# Mutating a minibinder against a Curtobacterium hydrolase

The target is a hydrolase from Curtobacterium.

Target sequence: MLDLFGLRVPPHRSDELWGDSAFEHPPVAGVKNLDLVLFNETDHAWGAHVALMVPTGLLHLSAEVGRPTLWQWSDFSLRTRYRTVIGAVRIVR

Starting binder: MTEEEREERRKRLRKIIIKILFFMAKQMKEHGDPDYEAIKSLAKEYARDSEEDDDIDLSEFDFDFDD

Structure prediction before any mutation:
């Protein structure tokens, strides 16, 4: 799970990361490399899945695949679990 | 939070994201995923731009991947 981290980074869970006004929340159309993108089944940030934007796609720790993997946007949108893009969080410049 | 504290948090988070990129690239390589090269190259690029000239050691990230 790319729960960015409360695990390794600030001790925020994905919902706390989304709610932290100190971070910029760019629009999905303006996502840049190393932005975090949050997905959920619903429009609620609690329990959201986090992926990391890289030049070739969205890097995430996939429970379905069982390891870190690079997915395209369409890979997420095809699955009910990830059907809602909650938004993006910019931590790195 | 002060501007100084905010900037320091940003620097820490950048380093952690770089270390995560290395870790994930290592895992992808171990599973034969050729995309690992692009992720490793990205991590190296961002690490090179860091003010710290450290070797990044993934052993500090004690990830349990349940198989």
């Amino acid at each position: 799970m790319l729960d960015l981290f409360g695990l390794r980074v600030p001790p925020h869970r994905s919902d706390e990361l989304w709610g932290d006004s100190a971070f910029e929340h760019p629009p999905v159309a303006g996502v840049k490399n190393l932005d975090l993108v949050l997905f959920n089944e619903t429009d609620h940030a609690w329990g959201a899945h986090v992926a990391l934007m890289v030049p070739t796609g969205l890097l995430h720790l996939s429970a379905e695949v069982g390891r870190p993997t690079l997915w395209q946007w369409s890979d997420f949108s095809l699955r009910t679990r990830y059907r809602t893009v909650i938004g993006a969080v910019r931590i790195v410049r | 939070m002060t501007e100084e504290e905010r900037e320091e948090r940003r620097k820490r988070l950048r380093k952690i994201i770089i270390k995560i990129l290395f870790f994930m690239a290592k895992q992808m390589k171990e599973h034969g995923d050729p995309d690992y090269e692009a992720i490793k190259s990205l991590a190296k690029e961002y690490a090179r731009d860091s003010e710290e000239d450290d070797d990044i050691d993934l052993s500090e990230f004690d990830f349990d991947f349940d198989d």

Every structure and outcome here is predicted, and none rests on a measurement.

## Trial 1: R10→L + I20→T

R10→L + I20→T, in the binder's first helix, is predicted to strengthen binding greatly. R10 only grazes target I91, whereas L10 rests against target F23, whose aromatic ring suits a nonpolar neighbour. Position 20 moves from target F5 to G6 and L7, and binder R6 gains a hydrogen bond to the backbone of target A22. Either mutation could be responsible, and both carry forward in the current lead.

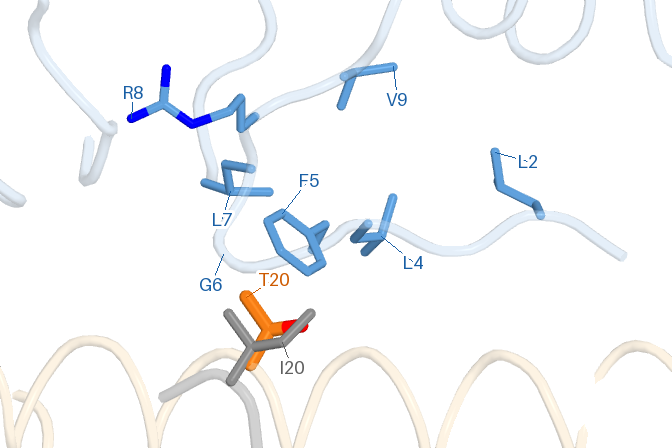
I20→T, with the old side chain in gray, the new one in orange, and target residues including F5, G6 and L7 in blue. Only one of the repeated predictions is pictured each time, with dashes for its possible hydrogen bonds; the description keeps to bonds found in a majority of the models.

## Trial 2: I16→R + E51→A

There is reason to expect that I16→R + E51→A makes binding neither stronger nor weaker. In the first helix, I16 touches target L4, while R16 finds no lasting partner. Position 51, in the second helix, has none in either form. Small gains and losses elsewhere may cancel out, and the current lead stays.

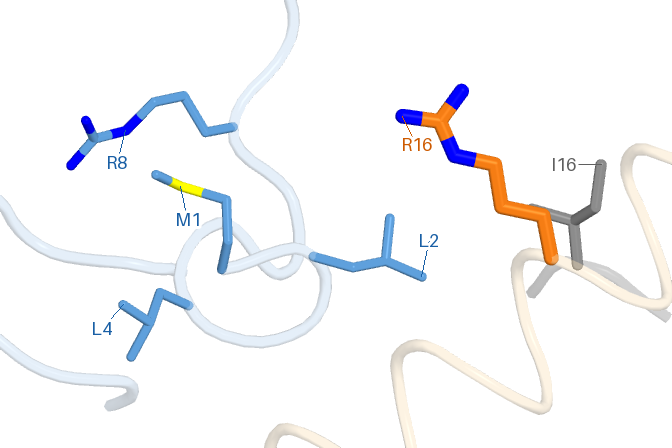
I16→R with target M1, L2, L4 and R8.

## Trial 3: Q27→E + D53→E

Judged against the current lead, the Q27→E + D53→E variant's predicted hold on the target is looser. Position 27, late in the first helix, meets target P68 either way, and position 53 stays off the interface. A charge beside a nonpolar proline may be costly, but the contacts show no clear cause. Neither mutation is kept.

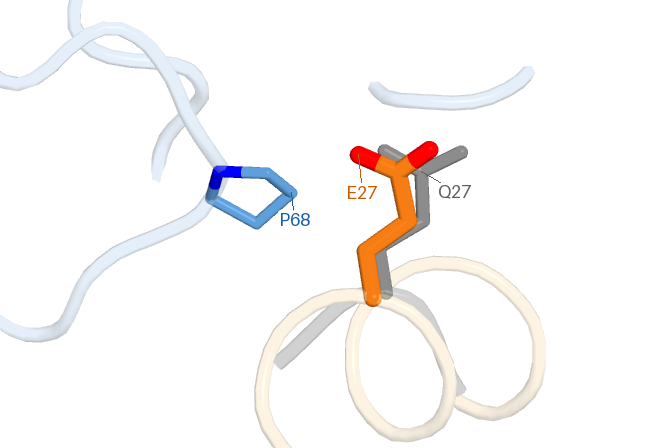
Q27→E with target P68.

## Trial 4: R12→V + L21→H

R12→V + L21→H in the binder is predicted to weaken binding sharply, and is discarded. In the current lead's first helix, R12 touches target M1 and L21 sits against target L34 and L52. The variant cannot be placed reliably on the target, so its contacts are unknown. A polar histidine plausibly fits poorly against those leucines.

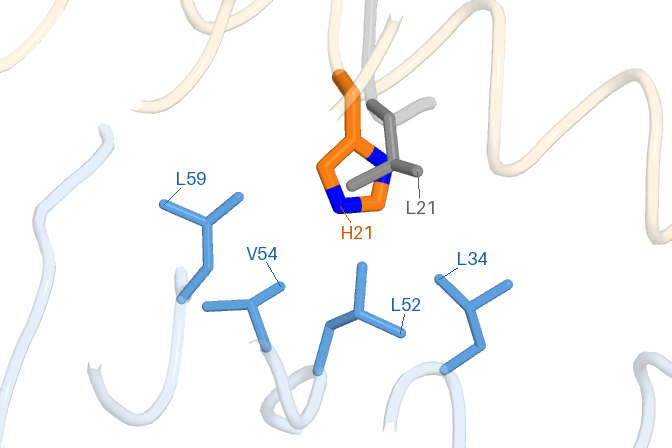
L21→H with target L34, L52, V54 and L59.

## Trial 5: R9→M + L21→M + M24→R + Y46→F

Expect weaker binding from R9→M + L21→M + M24→R + Y46→F. The binder shifts, and position 9 trades its salt bridge with target D20 for packing against target R13, L17 and F23. M24 fills a broad site including target L59, H60, L61 and P68, but R24 reaches only L59. M21 adds target V54, and F46 keeps the tyrosine's partners. The losses at 9 and 24 seem the likelier causes, and the current lead stands.

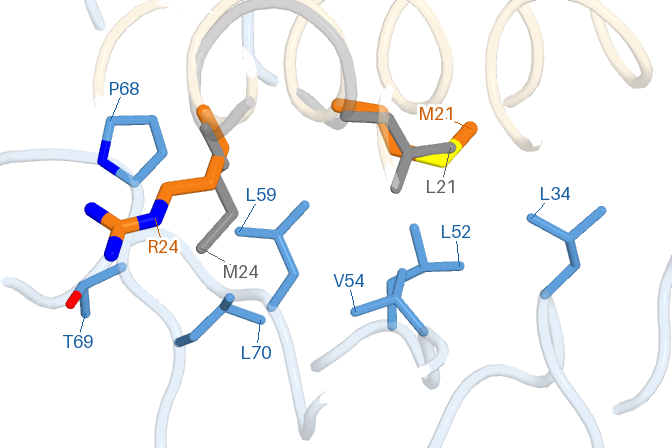
M24→R and L21→M with target L52, V54, L59 and P68, the old binder overlaid on the new pose.

## Trial 6: R6→K + R12→N + I17→V + A38→E

Compared with the current lead, the R6→K + R12→N + I17→V + A38→E variant has a firmer modelled hold. In the second helix, E38 reaches target T56, which the short alanine does not. K6 lies against target A22 without arginine's hydrogen bond, but also without its possible repulsion from target R93. N12 lets go of target M1, and the smaller V17 keeps target L52 and I91 while losing L34 and V92. No single mutation can be credited, and all four join the current lead.

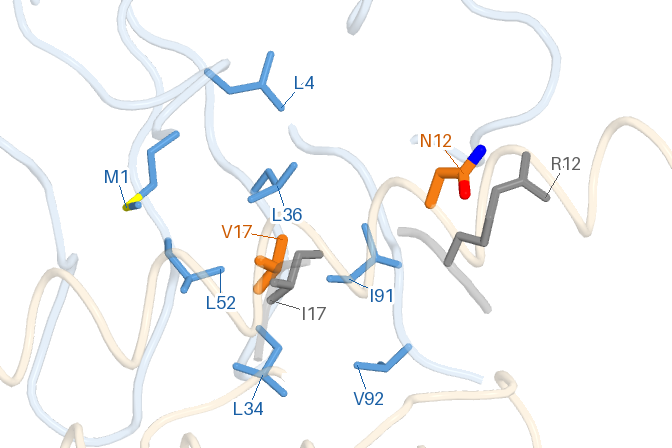
I17→V and R12→N with target M1, L34, L52, I91 and V92.

## Trial 7: Y46→F + D55→G

Y46→F + D55→G in the binder strengthens predicted binding. Without its hydroxyl, the second-helix ring at 46 keeps target L34 and V92 and adds I91, suggesting a better match to this nonpolar patch. Loop position 55 makes no lasting contact, though glycine could help through backbone flexibility. The pair enters the current lead.

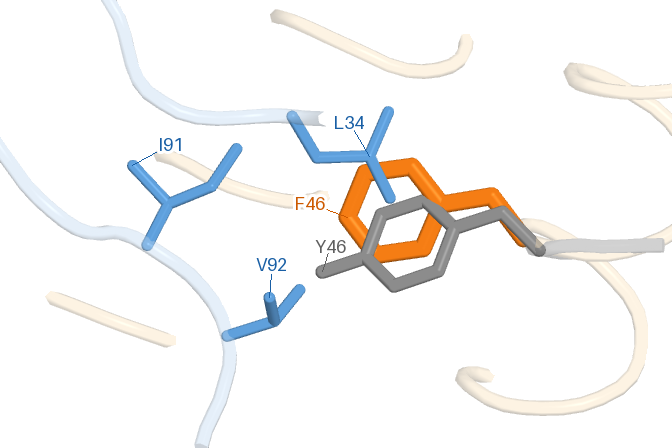
Y46→F with target L34, I91 and V92.

## Trial 8: I16→R + D35→H

I16→R + D35→H can be expected to leave binding about the same. I16 now only brushes target L2 and L4, whereas R16 leans on L4 and forms a salt bridge with target D3. Such bridges often gain little when water competes for the charges. Position 35, in the second helix, keeps target L70. The current lead is unchanged.

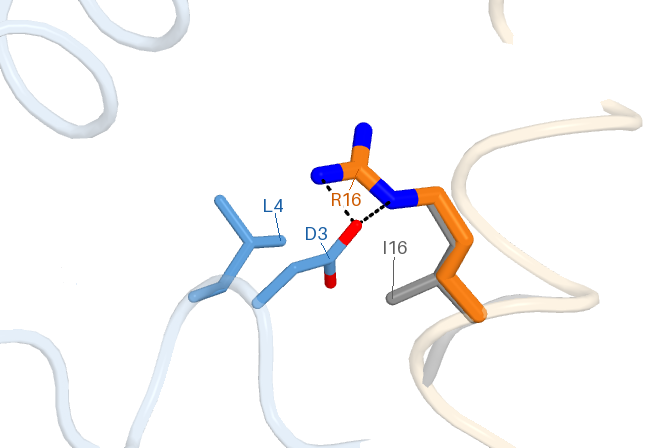
I16→R with target D3 and L4.

## Trial 9: I16→R + D64→N

Next to the current lead, the I16→R + D64→N variant's computed hold is neither firmer nor looser. R16 again pairs with target D3, but also approaches target R13, whose like charge may offset the gain. Loop position 64 has no steady partner before or after. Neither mutation is adopted.

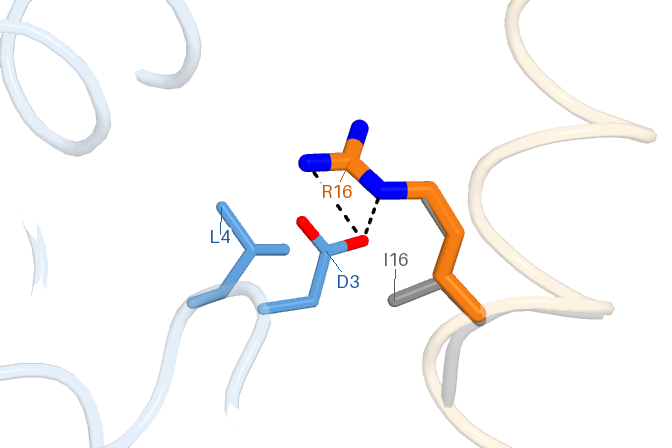
I16→R beside target D3 and L4.

## Trial 10: E7→K + D35→H

E7→K + D35→H in the binder is predicted to leave binding as is. The charge reversal falls at a first-helix position that does not engage the target, and H35 touches target L70 just as aspartate does. The current lead remains.

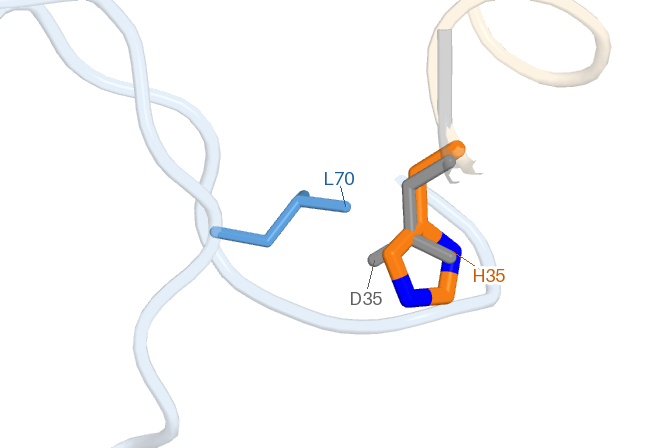
D35→H with target L70.

## Trial 11: K6→L + R14→L + V17→A + T20→L

There is reason to expect that K6→L + R14→L + V17→A + T20→L makes binding much weaker. No dependable bound arrangement emerges, leaving only the old contacts as clues. Leucine cannot replace R14's hydrogen bond to the backbone of target I91, and alanine may underfill V17's place against target L36, L52 and I91. K6's contact with target A22 and T20's with target L2 and F5 may also suffer. The set is dropped.

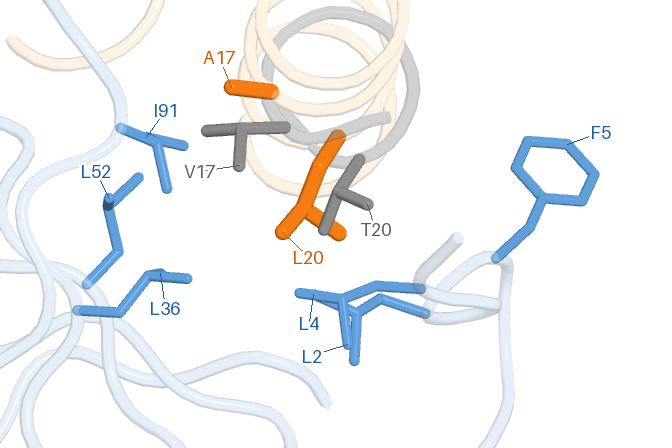
V17→A and T20→L with target L2, F5, L36, L52 and I91.

## Trial 12: E7→V + R9→Y + L13→M + F46→H

Judged against the current lead, the E7→V + R9→Y + L13→M + F46→H variant's predicted hold is looser. Y9 hydrogen-bonds to target H12 and D20 in place of the salt bridge, while position 7 stays uninvolved. M13 loses target L17 and L36, H46 loses target I91 and V92, and binder R14 loses its hydrogen bond. Thinner nonpolar packing may outweigh the new polar contacts, and nothing is kept.

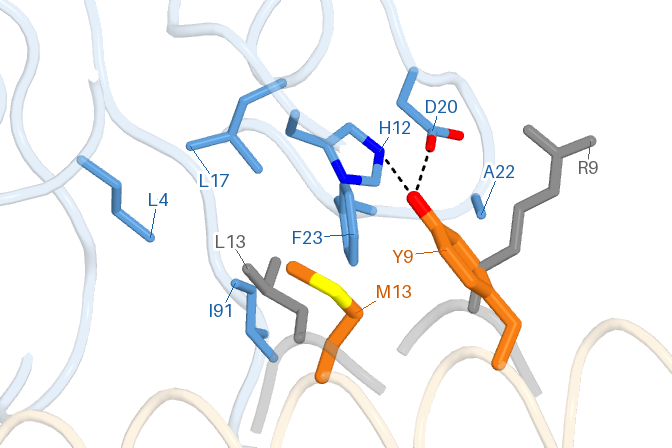
L13→M and R9→Y with target H12, L17, D20, F23 and I91.

## Trial 13: L21→Q + E38→K

L21→Q + E38→K in the binder weakens predicted binding. Q21 still meets target L52, but sets a polar amide against a nonpolar side chain. E38 hydrogen-bonds to target T56 in the current lead, whereas K38 scarcely reaches it. Both changes could contribute, and both are set aside.

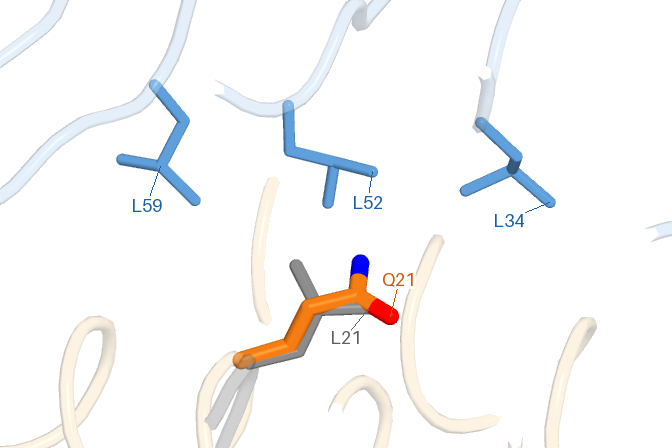
L21→Q with target L34, L52 and L59.

## Trial 14: L10→V + L13→R + K19→L + E38→R

Expect far weaker binding from L10→V + L13→R + K19→L + E38→R. The shorter V10 loses target F23 and I91. R13 hydrogen-bonds to the backbone of target I91, as binder R14 ceases to, but gives up target L17 and L36. Its charge probably suits that greasy site poorly. L19 gains target F5, and R38 touches target T56 without the hydrogen bond. The current lead stays.

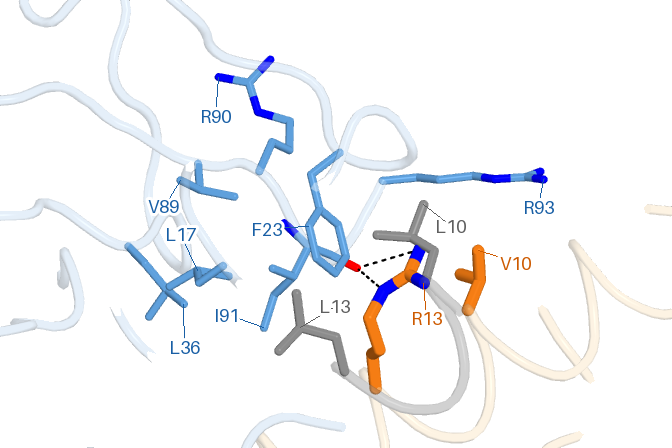
L13→R and L10→V with target L17, F23, L36, I91 and R93.

## Trial 15: M24→Q + D35→I

Relative to the current lead, the M24→Q + D35→I variant's modelled hold is looser. Q24 retains target L59 and P68 but loses F5, H60 and L61, while position 35 still touches target L70. As with arginine earlier, a polar side chain seems to fill methionine's site less well. The pair is not retained.

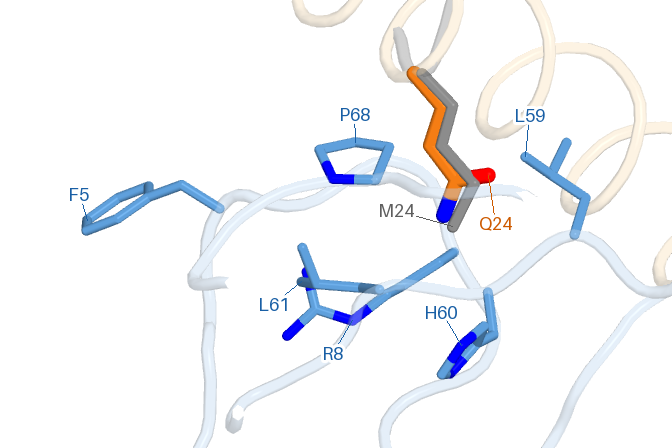
M24→Q with target F5, L59, H60, L61 and P68.

## Trial 16: L21→K + F46→Y

L21→K + F46→Y in the binder is predicted to weaken binding severely, and is rejected. L21 normally rests on target L52, and F46 on target L34, I91 and V92, but the variant has no trustworthy placement. Earlier leads accommodate Y46, so suspicion falls mainly on lysine's charge in a nonpolar site.

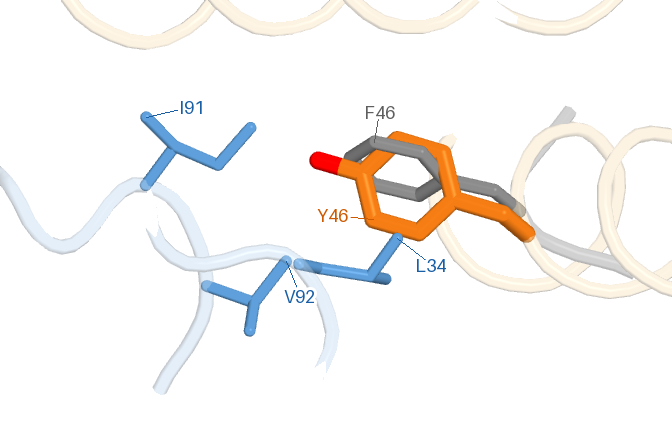
F46→Y with target L34, I91 and V92, the variant overlaid on the earlier design's pose.

## The final design

The best design comes from trial 7 and carries R6→K + R10→L + R12→N + I17→V + I20→T + A38→E + Y46→F + D55→G. It is predicted to bind far better than the starting binder, with a confidently modelled interface.

Final sequence: MTEEEKEERLKNLRKIVIKTLFFMAKQMKEHGDPDYEEIKSLAKEFARDSEEDDGIDLSEFDFDFDD

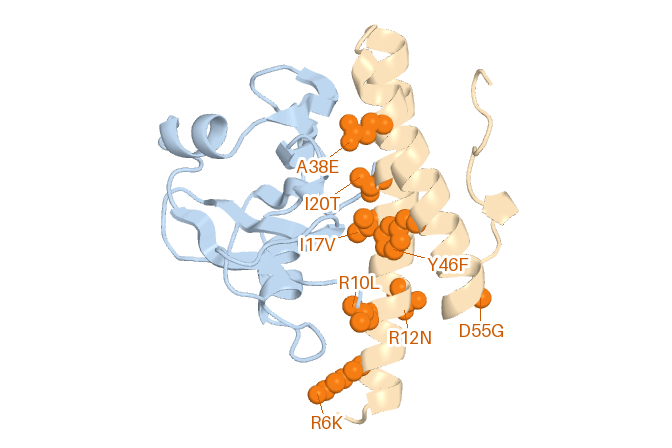
The final complex, with the target in pale blue, the binder in pale orange and the mutated side chains as orange spheres.

## What this target wants from a binder

The predictions favor a largely nonpolar face spanning both helices, though each positional preference is inferred from mutations made in groups. Leucines at binder positions 10 and 13 cover target F23 and I91, while binder V17 and L21 meet target L52. A long nonpolar methionine at 24 spans target F5, L59, L61 and P68, and phenylalanine at 46 fits target L34, I91 and V92.

Around that core, they favor matched polar groups: arginine at 9 for target D20, arginine at 14 for the backbone of target I91, and glutamate at 38 for target T56. A small threonine at 20 sits well beside target L2 and F5.

They disfavor polar or charged replacements at binder positions 13, 21 and 24, histidine at 46, positive charge at 38, and side chains smaller than leucine at 10 or valine at 17. An extra salt bridge from position 16 brings no evident predicted gain.